# A minibinder on the sheet of PhnG

The starting design is a 63-residue minibinder with two helices and two strands, set against the bacterial phosphonate metabolism protein PhnG. All structures and effects described here come from computation rather than measurement and may not reflect real binding.

Target sequence: MPALHTSDPHTEQHTERRRRWMGVLAKAAPDEVAAAWQRLAPKPAYELLRRPETGLVMVRGRTGGDGAPFNLGEMTVTRCSVRLEGGAVGHAWVAGRRADHAERAAVLDALMQDPARHAAVAPEIDRLEAAMATRRDRAAREAAATRVDFFTMVRGED

Starting binder: MSFKEKFKKGMKKFAKKKGIKNLELEIEYDDKDTYFKITIKVSEDVDVQEIFDKILEVLNKHR

Folding the sequences together gives this model.
């Protein structure tokens, strides 16, 4: 009888690699994902398992954990799930009310899981990741420059 | 384990790692349409953008 293993190192490596490209797709700019989508040839055949669905994420705080709640922020998110012809299933959760982005991200996730198509799509993921790193570096420099303004605003709220 | 339970577990692990003592999650889903709402209650003095980034990460990990 074949041995059954629930913590196969190969499975853990696959999960880790998938986490990378899903994070990239979730945070990539929609126009960059659209450009990656346009470069795919031929376009994959797929069906929607879950049509793009937009929802709200709210973060609320409480002073000392038991005070009156107050809104710290909100983020709109969109999710989509697809199945490729051939069976691979892709999922995406993306920031914003972005149906096309979520659908494209879900298809790209499925393609990255398909051994026959992974190599053709991986460069697109790399391109998106590089662009994301560039935006992250710019945001970090801008946040450092803005940090004084944040402290001033917090004090002024008193 | 359901999607809600996996998401809650992932966010609780994040909270423990970051020293966030009060993290409560409410998830509402409208059965009639495609709208959903996730409310996360935390202690004050958190980096909200960091929380949003982690939310997206955990959501994508468990779908």

The binder's second strand pairs, backbone to backbone, with target Leu56, Met58, Arg60 and Arg62. Its second helix lies across target Val57, Val59, Leu72, Met75 and Trp93, ending near several target arginines.

Residues belong to the binder unless marked as the target's. Each candidate is built on, and compared with, the best design so far, called the reference.

## The helix and the face of the sheet

The p.Phe36Tyr/p.Val48Leu/p.Leu59Trp variant's predicted grip on the target is far looser than before. In the reference, Phe36 and Leu59 both touch target Trp93, and Val48 meets target Leu72. All three side chains grow, so crowding is plausible, but there is no reliable bound structure to inspect.

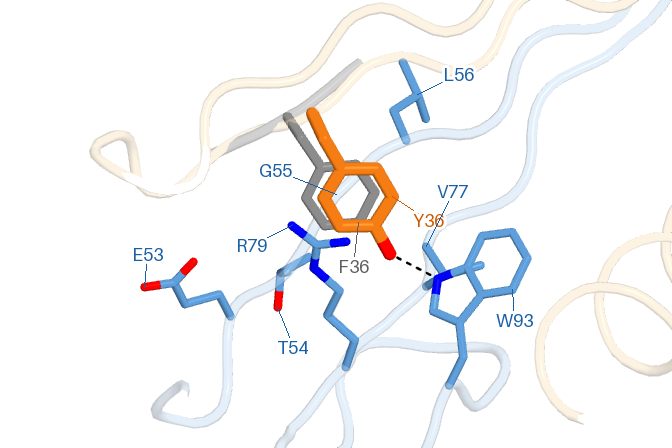
The site of p.Phe36Tyr near target Val77, Arg79 and Trp93, with the old side chain gray, the new one orange and target residues blue. Here and below, any dashes link polar atoms that lie close in one sampled model; the description keeps to bonds found in a majority of the models.

Computed for p.Phe3Leu/p.Leu56Trp/p.Arg63Trp: much weaker binding. Phe3 and Arg63 originally contact target Trp93, while Leu56 rests on target Met75 and Val94. Tryptophan may fit poorly in a leucine's place, though the candidate's placement is too uncertain to tell.

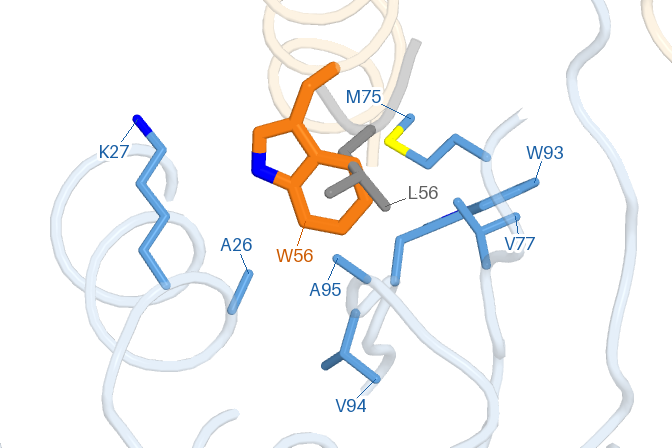
The site of p.Leu56Trp, with target Met75, Trp93 and Val94.

Once p.Ile38Phe/p.Leu59Val is introduced, the modelled interaction weakens. Phe38 keeps the strand pairing and the contact with target Val57, and also reaches target Trp93, which Val59 still touches. The contacts do not explain the loss.

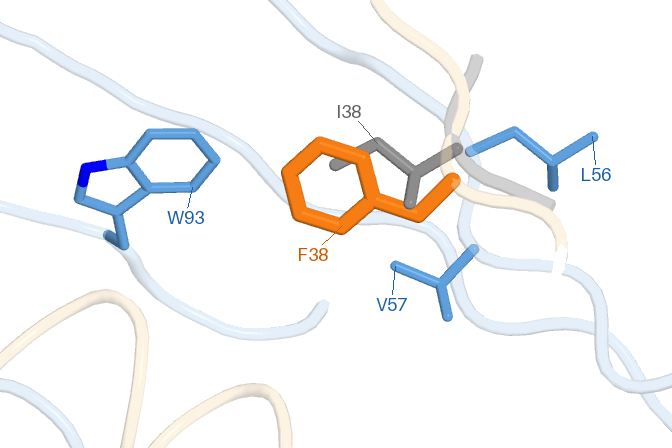
The site of p.Ile38Phe, with target Leu56, Val57 and Trp93.

When it comes to p.Phe3Thr/p.Leu56Val/p.Leu59Val, predicted binding gets much worse. No dependable placement emerges. Three side chains that cover the patch around target Met75 and Trp93 all shrink, and valine suits a helix less well than leucine does, so both packing and fold may suffer.

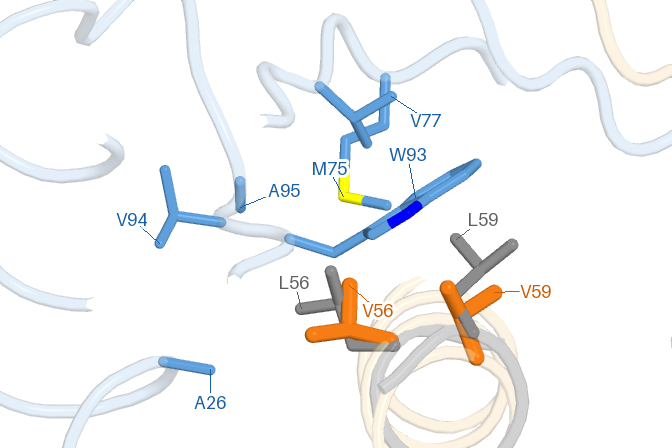
The sites of p.Leu56Val/p.Leu59Val, with target Met75, Val77 and Trp93.

The p.Tyr35Arg/p.Val48Phe/p.Leu59Asn variant is expected to hold the target far more loosely. The changes replace a ring lying on target Gly55 and Leu56, enlarge the side chain facing target Leu72, and put a polar amide beside target Trp93. Any could contribute, and the bound arrangement is unresolved.

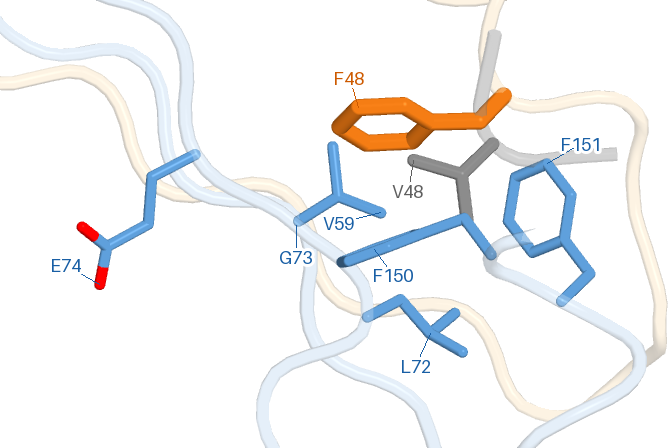
The site of p.Val48Phe, with target Val59, Leu72 and Gly73.

## The paired strand and the binder's tail

Computed for p.Tyr35Phe/p.Lys41His: essentially unaltered binding. Phe35 keeps target Gly55 but lets go of target Leu56. His41 lies against target Arg60, which lysine only grazed, while Glu24 loses its salt bridge to target Arg62. These differences may cancel or simply matter little.

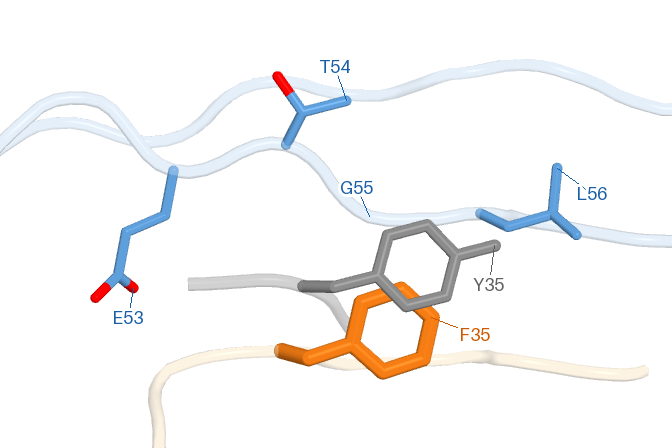
The site of p.Tyr35Phe, with target Gly55 and Leu56.

With p.Tyr29Val/p.Lys41Thr/p.Arg63Ser, the predicted interaction strengthens, and this candidate becomes the reference. Val29 gives up a hydrogen bond to target Arg79, but Thr41 nestles against target Arg60 and Arg62. Ser63 hydrogen-bonds to target Trp93 and, through backbone, to target Arg18. Arg63 had sat close to target Arg50 and Arg79, so removing positive charge here and at position 41 plausibly relieves repulsion.

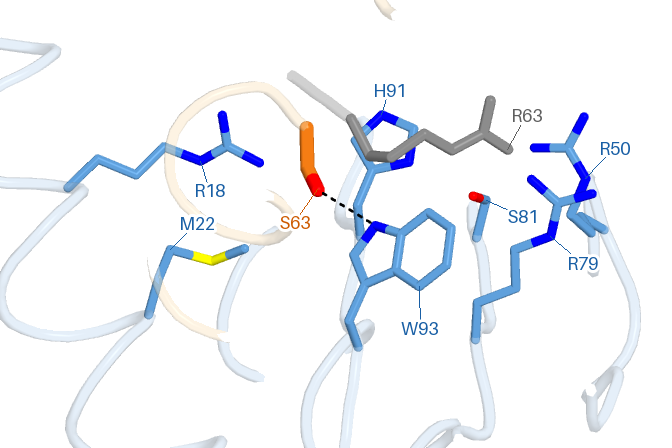
The site of p.Arg63Ser, with target Arg18, Arg50, Arg79, His91 and Trp93.

For p.Met1Glu/p.Glu44Ala/p.Ser63Gln, computed binding gets better, and all three changes carry forward. Position 1 stays clear of the target. Glu44 had no lasting contact in the reference, whereas Ala44 touches target Phe70 and forms a backbone hydrogen bond with target Arg62. Gln63 exchanges serine's hydrogen bonds for packing against target His91 and Trp93. The extended strand pairing is a likely contributor.

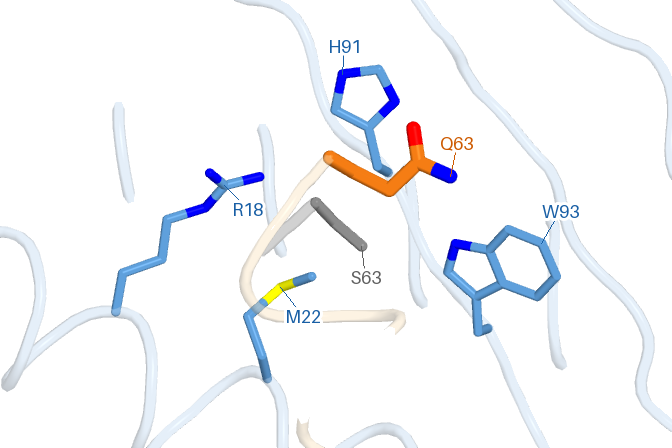
The site of p.Ser63Gln, with target Arg18, Met22, His91 and Trp93.

## Hydrophobic contacts and the charged rim

The p.Glu1Tyr/p.Val48Ala/p.Ile55Tyr variant's modelled grip is far looser. Tyr1 makes no lasting contact, and Ala48 and Tyr55 still meet target Leu72 and Val57, respectively. Asp31 gains a salt bridge to target Arg79, but Glu24 and Asp33 lose theirs to target arginines. Reshaping the helix face may disturb how the whole binder sits.

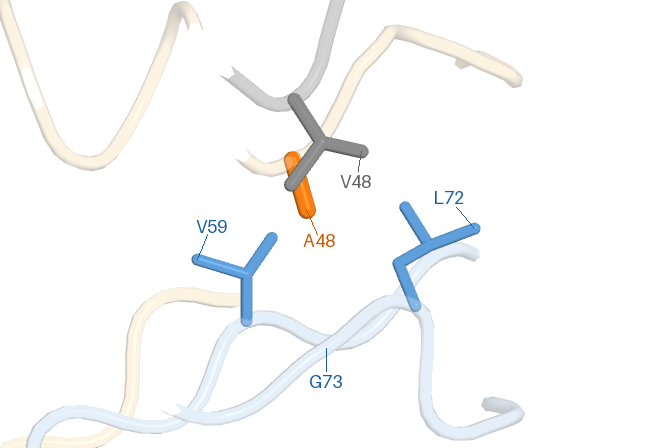
The site of p.Val48Ala, with target Val59, Leu72 and Gly73.

Computed for p.Glu24Asp/p.Phe36Tyr/p.Lys61Tyr: weaker binding. Tyr36 adds hydrogen bonds to the backbone of target Glu53, Gly55 and Val77, and Tyr61 keeps the contact with target Arg19. However, the shorter Asp24 hardly reaches target Arg62, and Asp33 loses its salt bridges to target Arg50 and Arg79. Extra hydrogen bonds do not guarantee a better design.

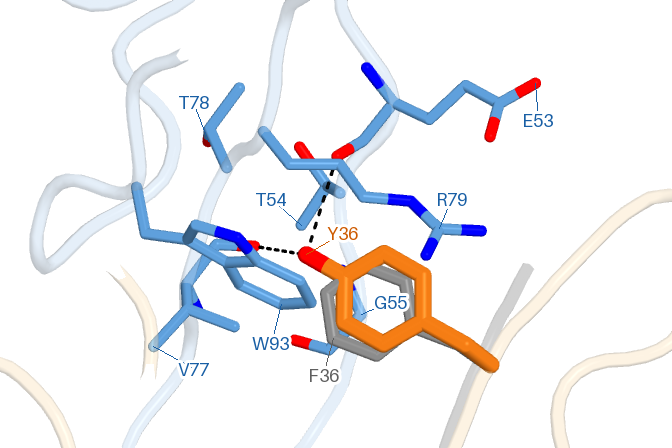
The site of p.Phe36Tyr, with target Glu53, Gly55, Val77 and Arg79.

Once p.Asn22Gly/p.Glu24Met/p.Ile40Val is introduced, the predicted interaction persists about unaltered. Position 22 loses only a glancing contact with target Gly65, and Val40 preserves the pairing with target Met58 and Arg60. Met24 cannot form the salt bridge to target Arg62, which suggests that this bridge is dispensable and may not explain the preceding losses.

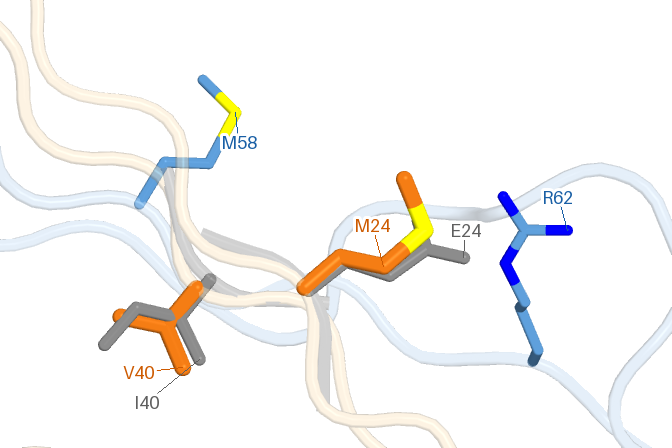
The sites of p.Glu24Met/p.Ile40Val, with target Met58 and Arg62.

When it comes to p.Glu26Ile/p.Phe52Val/p.Lys61Ala, binding is expected to get worse. Phe52 spans target Val57, Val59, Gly73, Glu74 and Met75, and valine retains only the methionine. Ile26 loses a faint contact with target Arg60, Ala61 scarcely reaches target Arg19, and Asp33's salt bridges disappear. Losing the broad aromatic cover is the likeliest cause, though it is not tested alone.

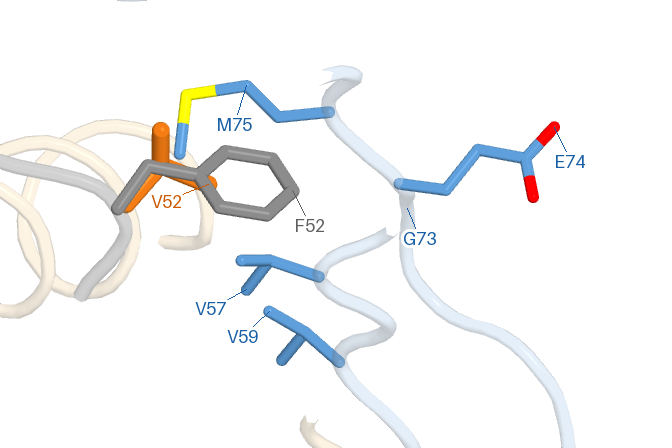
The site of p.Phe52Val, with target Val57, Val59, Gly73, Glu74 and Met75.

## The ends of the strand and their surroundings

The p.Phe3Met/p.Thr34Lys/p.Phe36Tyr variant's predicted grip is looser. Met3 leaves target Trp93, and Lys34 touches target Glu53 without the former backbone hydrogen bond. Tyr36 loses phenylalanine's contacts with target Glu53, Thr54 and Val77 and adds no hydrogen bonds this time, so its fit appears to depend on its neighbours.

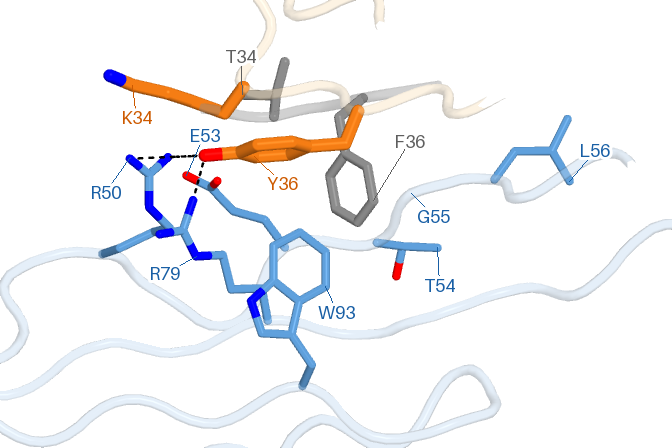
The sites of p.Thr34Lys/p.Phe36Tyr, with target Glu53, Gly55, Arg79 and Trp93.

Computed for p.Tyr35Ala/p.Ser43Pro: tighter binding, making this the new reference. Ala35 gives up a backbone hydrogen bond to target Glu53, Pro43 only brushes target Arg62 and Leu72, and Ala44 gains contact with target Gly61. Proline may stiffen the end of the strand in a useful shape, but the contacts explain little.

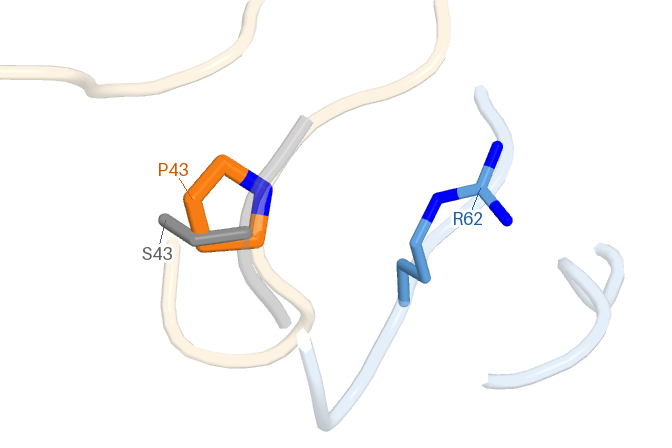
The site of p.Ser43Pro beside target Arg62, with the old binder laid onto the new pose.

With p.Phe36Arg/p.Glu57Asp, the modelled interaction strengthens, and both changes are kept. Arg36 retains the backbone pairing with target Leu56 but abandons the ring's packing, including that on target Val77, Arg79 and Trp93. Phe3 also leaves target Trp93. In exchange, Asp57 forms a salt bridge with target Lys27, where glutamate had no lasting contact, and Asp30 pairs with target Arg50 and Arg79, despite nearing target Glu53. The loop seems to settle differently, with charge pairing perhaps outweighing the lost packing.

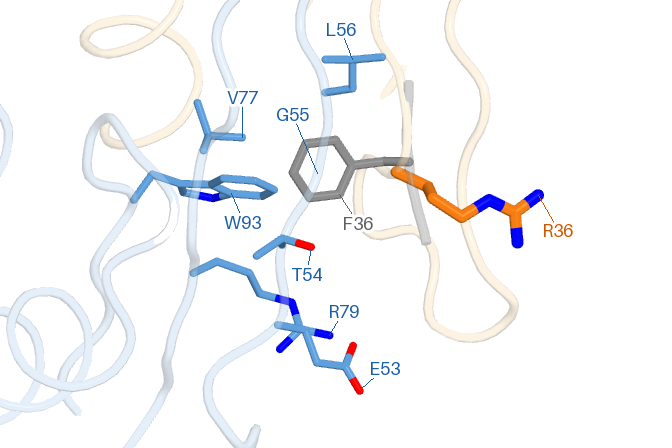
The site of p.Phe36Arg, with target Leu56, Val77, Arg79 and Trp93.

For p.Thr41Phe/p.Leu59Thr, predicted binding gets much worse. Phe41 keeps target Arg60 and Arg62 and adds target Pro69, while Asp30 loses its bridge to target Arg50. Thr59 still touches target Trp93, but a short, polar side chain probably covers that ring poorly and may unsettle the helix.

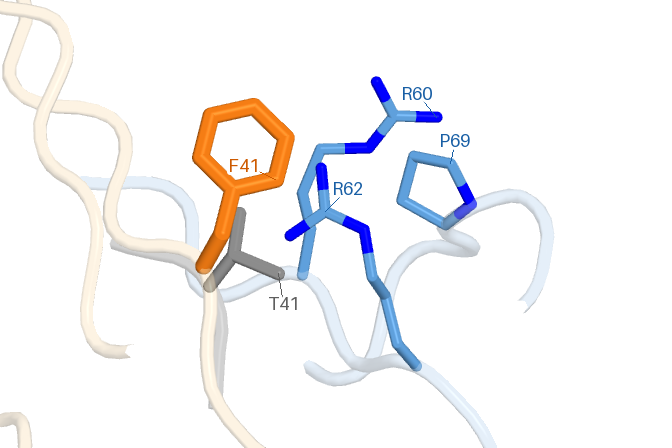
The site of p.Thr41Phe, with target Arg60, Arg62 and Pro69.

The p.Thr34Ser/p.Ile55Val/p.Leu59Met variant's expected grip is no tighter or looser, so the reference stands. Ser34 hydrogen-bonds to target Arg79 instead of target Arg50 and sheds threonine's packing. Val55 stays on target Val57, and Met59 on target Trp93. Methionine, nonpolar and similar to leucine in size, is the only replacement tried here that comes without a loss.

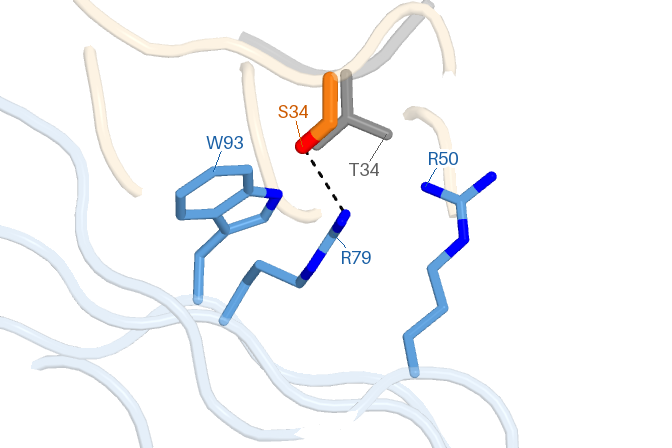
The site of p.Thr34Ser, with target Arg50, Arg79 and Trp93.

## What this target asks of a binder

The best design is the candidate that introduced p.Phe36Arg/p.Glu57Asp, which also carries p.Met1Glu/p.Tyr29Val/p.Tyr35Ala/p.Lys41Thr/p.Ser43Pro/p.Glu44Ala/p.Arg63Gln. It is predicted to bind far better than the start, with a confidently modelled interface.

Final binder: ESFKEKFKKGMKKFAKKKGIKNLELEIEVDDKDTARKITITVPADVDVQEIFDKILDVLNKHQ

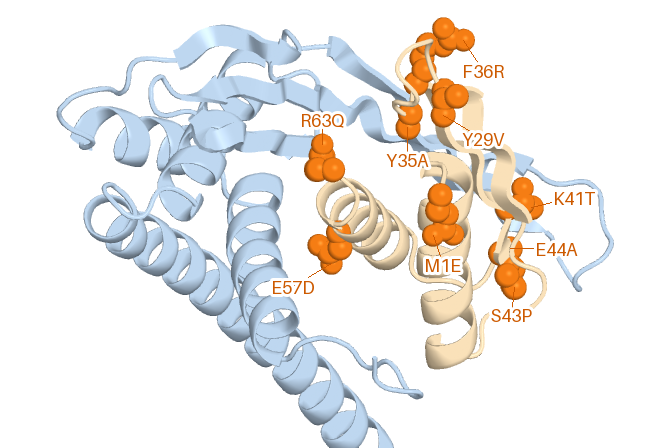
The final complex, with the target pale blue, the binder pale orange and side chains that differ from the start as orange spheres.

Because the changes come in groups, preferences at single positions are inferences. The predictions favor backbone pairing from binder positions 36, 38, 40, 42 and 44 to the target strand running from Leu56 to Arg62, with Thr41, Pro43 and Ala44 toward its end. Position 36 needs no aromatic ring, and tyrosine there appears only in losing candidates.

On the helix, they favor closely sized nonpolar side chains: Val48 on target Leu72, Phe52 across target Val57, Val59 and Met75, isoleucine or valine at 55, Leu56 on target Met75 and Val94, and leucine or methionine at 59 against target Trp93. Asn60 anchors the helix end to that tryptophan's backbone.

At the rim, they favor acidic groups facing target Lys27, Arg50 and Arg79, and a neutral, polar residue at position 63. They argue against arginine or tryptophan at that last position, against resizing positions 48 and 56 or shrinking 52, and against short, polar or very bulky side chains at 59.